The starting design is a 114-residue nanobody that sits against the helices, strands and a long loop of its target, a DUF1428 domain-containing protein. All structures and outcomes described here are computed predictions, untested by experiment.

Target sequence: MAKYVDGFVFVVPKDKIAQYKKMAEEGARVWMRYGALEYMECMGEDLVAKEMDGMKPLAFTEMAKAKPNETVWFSFIVYKSRKHRDEVNTKVMEEMNKQKEKYKDVSMPFDMERFAYGGFEVVVEG

Starting design: QVQLVETGGGLVQPGGSLRLSCTASGFTGNLLIATWYRQAPGKQRELVAVINAIALSINYTDSVRGRFTISRDNTKNMVYLQMNSLKPEDTAVYYCNVNGQGSWGQGTQVTVSS

Co-folded model of the target and the binder:
Amino acid sequence: MAKYVDGFVFVVPKDKIAQYKKMAEEGARVWMRYGALEYMECMGEDLVAKEMDGMKPLAFTEMAKAKPNETVWFSFIVYKSRKHRDEVNTKVMEEMNKQKEKYKDVSMPFDMERFAYGGFEVVVEG
Amino acid sequence: QVQLVETGGGLVQPGGSLRLSCTASGFTGNLLIATWYRQAPGKQRELVAVINAIALSINYTDSVRGRFTISRDNTKNMVYLQMNSLKPEDTAVYYCNVNGQGSWGQGTQVTVSS
């Protein structure tokens, strides 16, 4: 069975990066505990798209509708298969249910209306 | 296509309680992200409450914190909003969303009036 990936694109205000990093560290710990193969939180760094010979490629900042004071994040979680992804996510949801007070009122330093999430099948692996 | 049906709204006096329900159909997988929004007449839609399992966060807009509780039942594909100590300013049409996907439902009207 092909590996599977959950992918995320979202924005974090520049003055909230440290706050988000702490949140991401907890996410990494939880997902890896329940068997994710990889957990990566990636902050955009080289995102300026250059116009070349009358062609202007779509930039990540445009896709994410990022404002000047925001950073774009591209994050992903890798699983053994689609089935494994659903199993891991179920266990994470169960932990969240068991520990509701731990996760209650945890500030999310990003705009949920610009938080993109989806599942991807790995078609080619190198 | 995911379809969302909100129920449980109604007319209630200040201080009362209501429990909203959201049924998600056409959805496969886990309800990792569940949100409630509301829209009062002439206002923009605003976020009320969110469970985001990906961010390991349960959070609320300040005006409802301590009064509203979002929850979900993944086995039934249901999302809930328990609303206590209702105030006239909570009057709005309430909408749910799951995983940031799909179209909006019709919503359910909540009216808080003496």

Numbering is sequential along each chain, not by an antibody scheme. CDR2 supplies much of the interface: its Ile54 rests on the target's Phe8, Phe115 and Tyr117, Leu56 lies against the target's Val30, Trp31 and Tyr103, and residues 57 to 59 hydrogen-bond to the target's backbone between Tyr103 and Val106. CDR1 meets the target helix bearing Asp86 and Met93. Each step edits the parent, the best design so far, and is compared with it.

The first step puts leucine in place of Ala53 in CDR2, which seems to hurt predicted binding badly. Alanine only grazes the target's Trp31, Val92, Met93 and Met96, and with leucine no reliable complex emerges. Despite its hydrophobic lining, this space may not accommodate a larger side chain well.

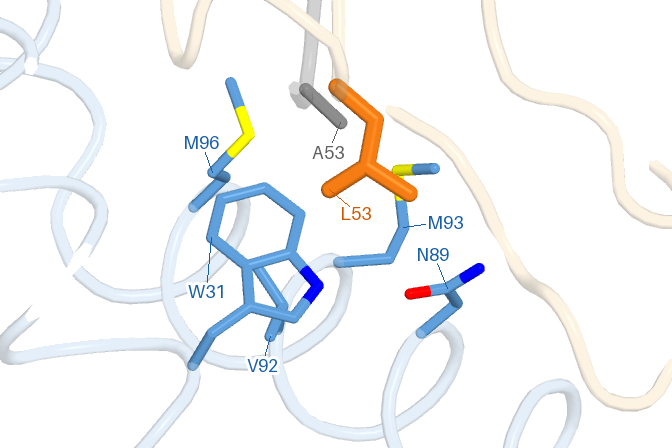
Leucine in place of Ala53 near the target's Trp31, Val92, Met93 and Met96, with the old side chain gray, the new one orange and target residues blue. Only one of the repeated predictions is pictured each time, with dashes for its possible hydrogen bonds; the text counts only contacts that most of the models share.

For aspartate in place of Gly29 together with tyrosine in place of Leu32, both in CDR1, the model expects binding to fall. Glycine had no steady contact, whereas aspartate brings a negative charge close to the target's Asp86. Tyrosine trades the target's Met93 for Arg85 and hydrogen-bonds to its Asn89, while the binder's Ser57 loses a hydrogen bond. Charge repulsion and ring bulk are both plausible causes.

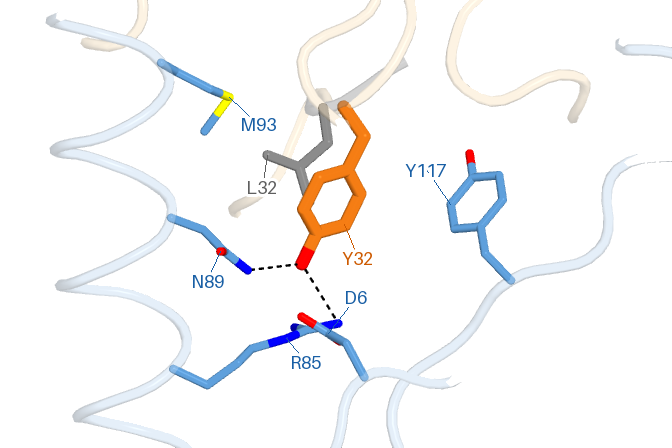
Tyrosine in place of Leu32, with the target's Arg85, Asn89, Met93 and Tyr117.

With arginine in place of Asn30 in CDR1, the nanobody is predicted to bind far more loosely. Asparagine hydrogen-bonds to the target's Thr90 and the backbone of its Asp86, and touches its Met93. The arginine variant has no dependable placement, suggesting that a long, charged side chain cannot reproduce these short-range bonds.

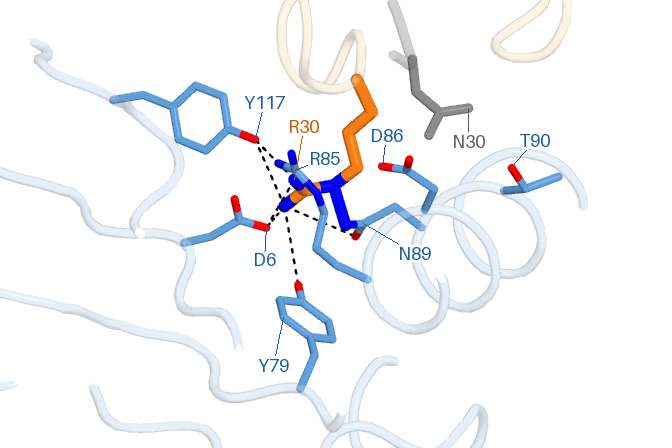
Arginine in place of Asn30, with the target's Asp86, Asn89 and Thr90.

Tryptophan in place of Asn30 seems to do severe harm to predicted binding. Again the model cannot place the nanobody with confidence. That two such different large residues fare alike suggests that this helix favors a compact polar partner.

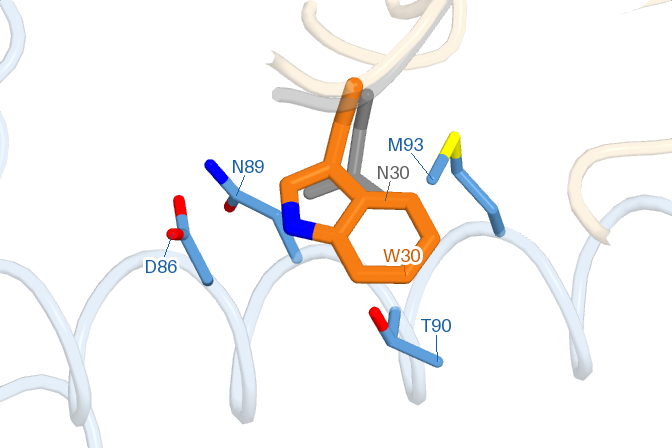
Tryptophan in place of Asn30, with the target's Asp86, Thr90 and Met93.

For aspartate in place of Leu32 with lysine in place of Asn59 in CDR2, binding is expected to fall sharply. Leucine lay against the target's Asn89, Met93 and Tyr117, and asparagine touched its Asp105 and bonded to its Val106 backbone. No convincing complex forms. Burying a charge at position 32 could be costly, but the lysine may share responsibility.

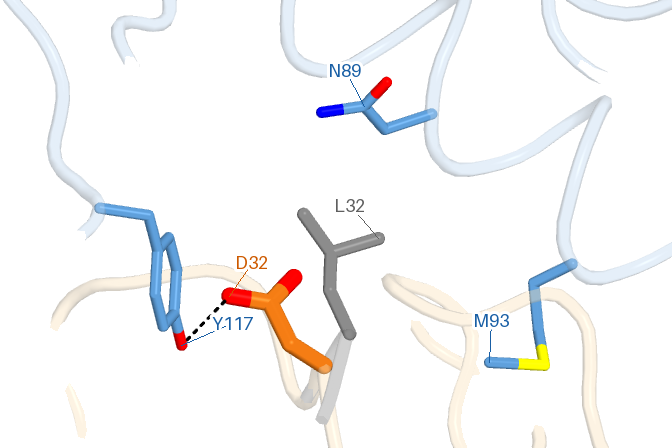
Aspartate in place of Leu32, with the target's Asn89, Met93 and Tyr117.

Once aspartate stands in place of Ile54, the nanobody is predicted to bind much more loosely. Isoleucine nestled among the target's Phe8, Phe115 and Tyr117, while the variant finds no reliable position. A carboxylate probably gives up its water here for little return from the aromatic rings.

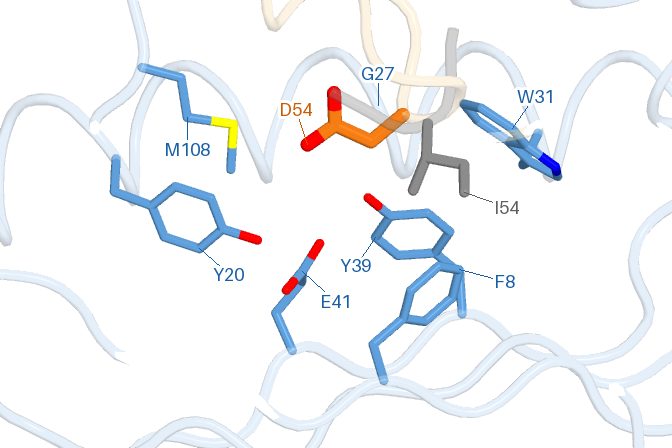
Aspartate in place of Ile54, with the target's Phe8, Trp31, Tyr39 and Glu41.

Asparagine in place of Gly100 in CDR3 seems to help predicted binding. Glycine made no lasting contact, but asparagine hydrogen-bonds to the backbone of the target's Met112 and Phe115. Its amide apparently finds available partners on this loop without disturbing the rest of the interface. This variant becomes the parent.

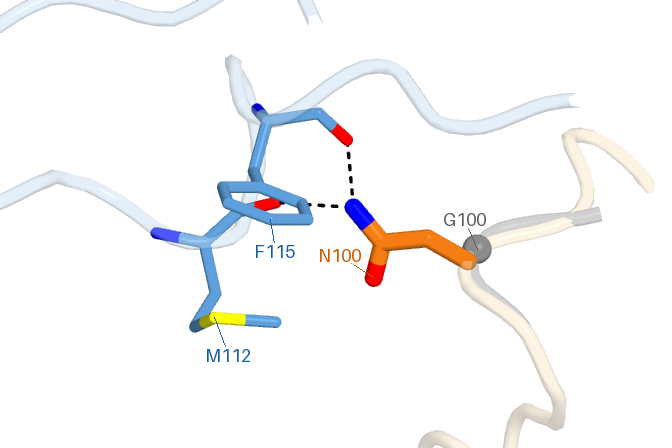
Asparagine in place of Gly100, with the target's Met112 and Phe115.

For phenylalanine in place of both Asn52 and Ala53 in CDR2, the model expects binding to fall. Asn52 touched only the target's Met108, and the ring adds its Phe110, Met112 and Phe115. Phe53 presses on the target's Trp31, Asn89, Val92 and Met93. However, the binder's Asn30 loses the target's Thr90 and Met93, and the binder's Leu32 loses the target's Asn89, so the added bulk may displace CDR1.

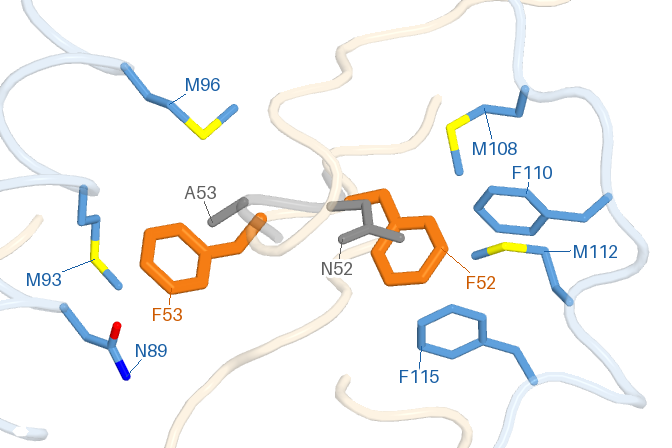
Phenylalanine in place of Asn52 and Ala53, with the target's Met93, Met108, Phe110 and Phe115.

With tryptophan in place of Asn52, the nanobody is predicted to bind far more loosely. The indole reaches the same four target residues as phenylalanine did, while the binder's Val50 loses the target's Met108. The contacts do not explain so large a drop, though they show that touching more hydrophobic surface need not help.

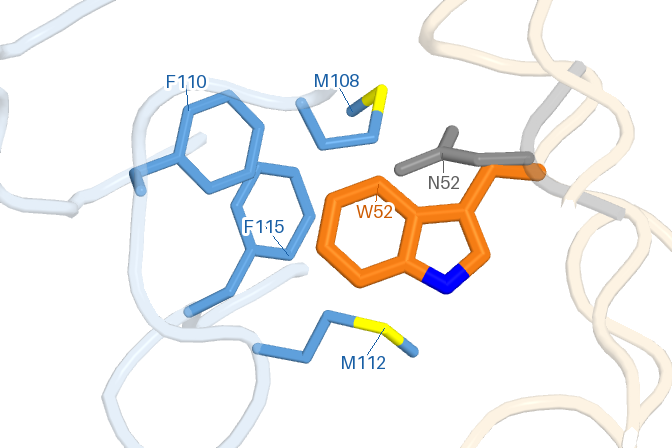
Tryptophan in place of Asn52, with the target's Met108, Phe110, Met112 and Phe115.

Serine in place of Leu32, combined with leucine in place of Ile51 in CDR2, seems to hurt predicted binding. Serine keeps only the target's Tyr117, giving up its Asn89 and Met93. Leu51 meets the target's Met96 more firmly than isoleucine did, but the binder's Leu56 loses that residue and the binder's Ile54 loses the target's Phe115. Thinner hydrophobic packing is a likely cause, although neither edit is isolated.

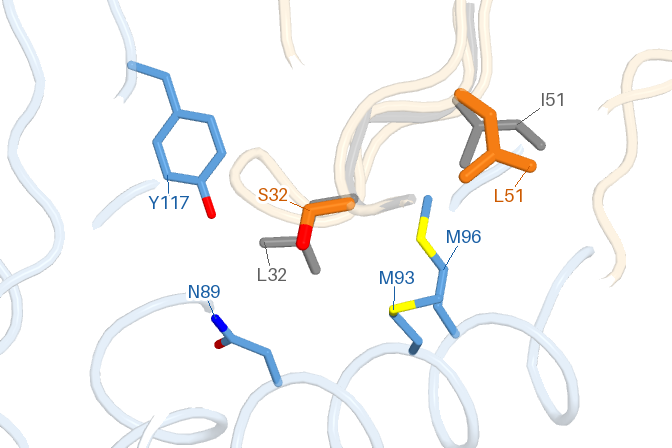
Serine in place of Leu32 and leucine in place of Ile51, with the target's Asn89, Met96 and Tyr117.

For phenylalanine in place of Ala53 alone, binding is expected to fall steeply. The ring leans on the target's Met93 and Met96, which alanine only brushed, and the binder's Asn74 loses the target's Met93. As with leucine, crowding is a reasonable inference, although the contacts leave unclear why the double phenylalanine variant suffers less.

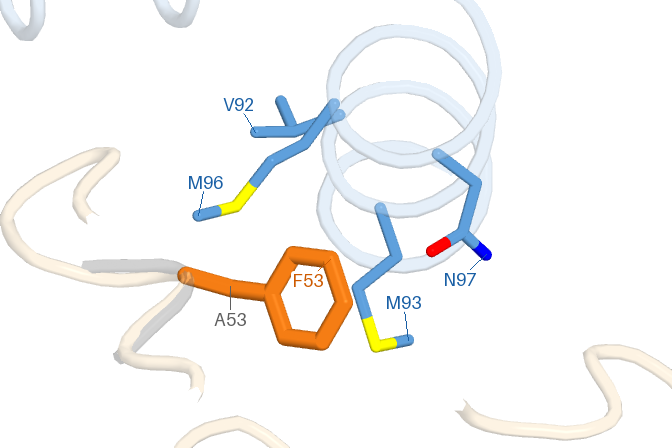
Phenylalanine in place of Ala53, with the target's Val92, Met93 and Met96.

With threonine in place of Ile54 and glutamine in place of Leu56, the nanobody is predicted to bind much more loosely. Both CDR2 residues occupied largely nonpolar sites, isoleucine among the target's aromatic rings and leucine against its Glu26, Val30, Trp31, Met96 and Tyr103. The model finds no credible complex, probably because polar groups suit these sites poorly, though the two effects cannot be separated.

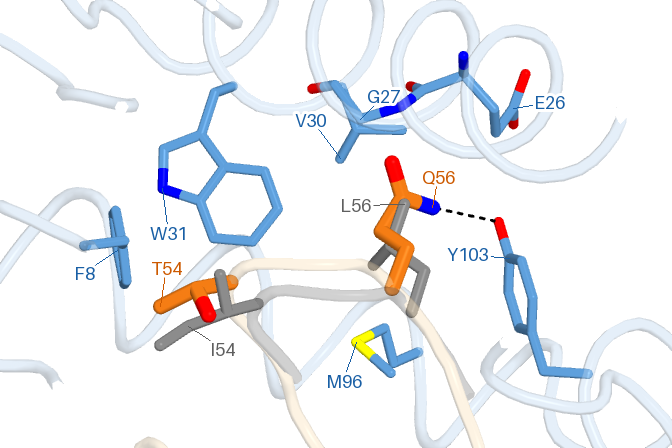
Threonine in place of Ile54 and glutamine in place of Leu56, with the target's Phe8, Val30, Trp31 and Tyr103.

Lysine in place of Ile58 together with histidine in place of Asn59 seems to hurt predicted binding greatly. Position 58 loses the target's Met96, and its backbone bonds move from the target's Tyr103 and Asp105 to Val106. Histidine keeps the bond to the target's Val106 but exchanges its Asp105 for Met108. The binder's Asn52, Ile54 and Ala55 also lose contacts, suggesting that CDR2 slips along the target's loop.

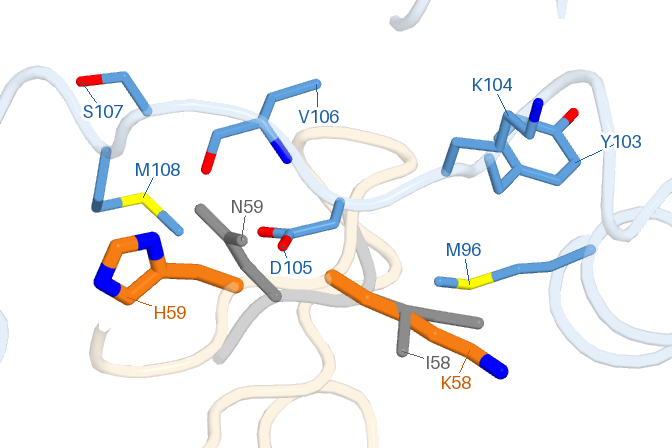
Lysine in place of Ile58 and histidine in place of Asn59, with the target's Met96, Tyr103, Asp105 and Val106.

For serine in place of Thr28 in CDR1, the model expects binding to hold. Threonine only skims the target's Arg82, whereas serine hydrogen-bonds to it. Such a bond at the rim may gain little over bonding to water, and the parent keeps threonine.

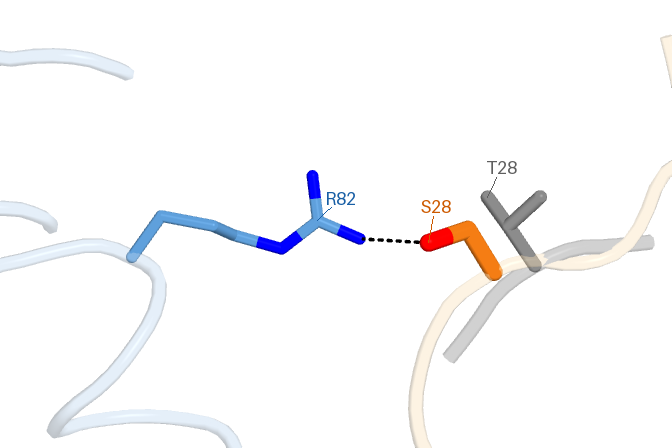
Serine in place of Thr28, with the target's Arg82.

Once phenylalanine stands in place of Leu32, the nanobody is predicted to bind far more loosely. The ring retains the target's Asn89 and Tyr117 but not its Met93. This modest change in contacts does not account for the drop, and a broad, rigid ring may simply fit poorly here.

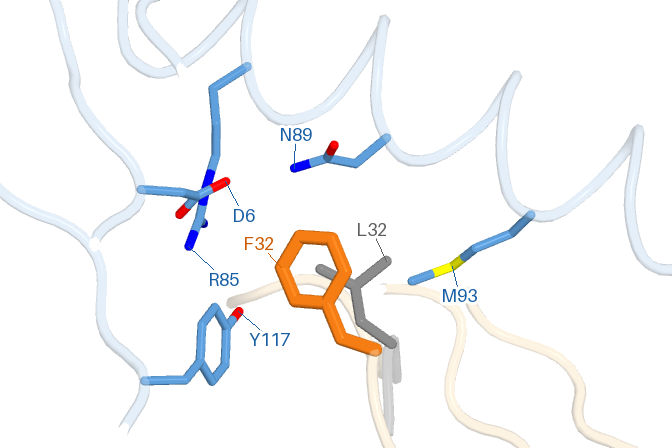
Phenylalanine in place of Leu32, with the target's Asn89, Met93 and Tyr117.

Valine in place of Leu32 together with phenylalanine in place of Ile54 seems to help predicted binding. Valine stays on the target's Asn89 and Tyr117 while releasing its Met93, so that contact appears dispensable. Phe54 keeps the target's Phe8 and Phe115, leaves its Tyr117, and reaches its Phe10, Tyr39, Glu41 and Ser75. Elsewhere, the binder's Arg45 gains a salt bridge to the target's Glu113, Leu47 meets the target's Met112, and the Thr28 backbone bonds to the target's Arg82. The ring plausibly fills the aromatic pocket more completely, but the gain belongs to the pair, and both edits are kept.

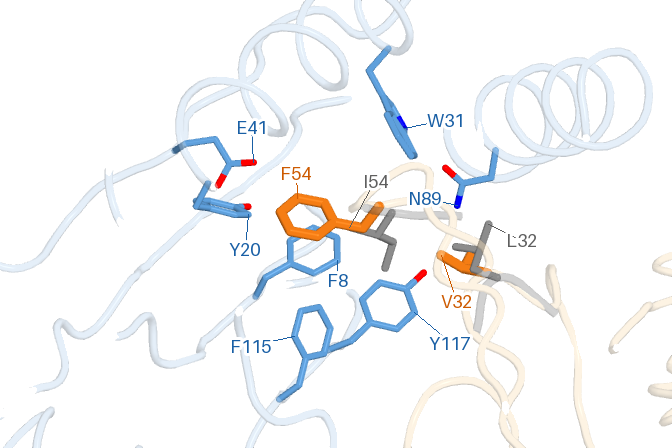
Valine in place of Leu32 and phenylalanine in place of Ile54, with the target's Phe8, Glu41, Asn89, Phe115 and Tyr117.

The best design overall therefore carries Val32, Phe54 and Asn100. Its interface is confidently modelled, and it is predicted to bind far better than the starting design.

Final design: QVQLVETGGGLVQPGGSLRLSCTASGFTGNLVIATWYRQAPGKQRELVAVINAFALSINYTDSVRGRFTISRDNTKNMVYLQMNSLKPEDTAVYYCNVNNQGSWGQGTQVTVSS

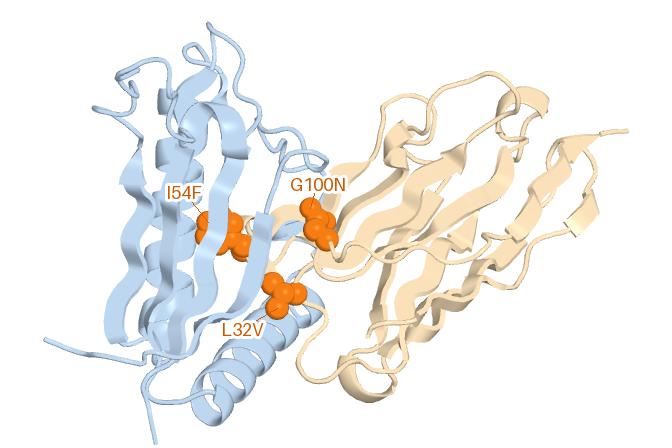
The whole final complex, with the target pale blue, the binder pale orange and side chains that differ from the start as orange spheres.

Against this target, the predictions favor hydrophobic CDR2 side chains flanked by compact hydrogen-bonding ones. Binder position 54 suits a nonpolar residue in the pocket around the target's Phe8 and Phe115, with phenylalanine faring best alongside valine at 32. Leu56 against the target's Trp31, and Ile58 and Asn59 along its loop, appear worth keeping, though they were changed only in paired edits. Asparagine is favored at 30, facing the target's Asp86 and Thr90, and at 100, facing the backbone of its Met112 and Phe115. The predictions argue against bulk at binder positions 30, 52 and 53, aromatic rings at 32, and charge at 54, and more tentatively against polar residues at 32 and 56 or an acid beside the target's Asp86.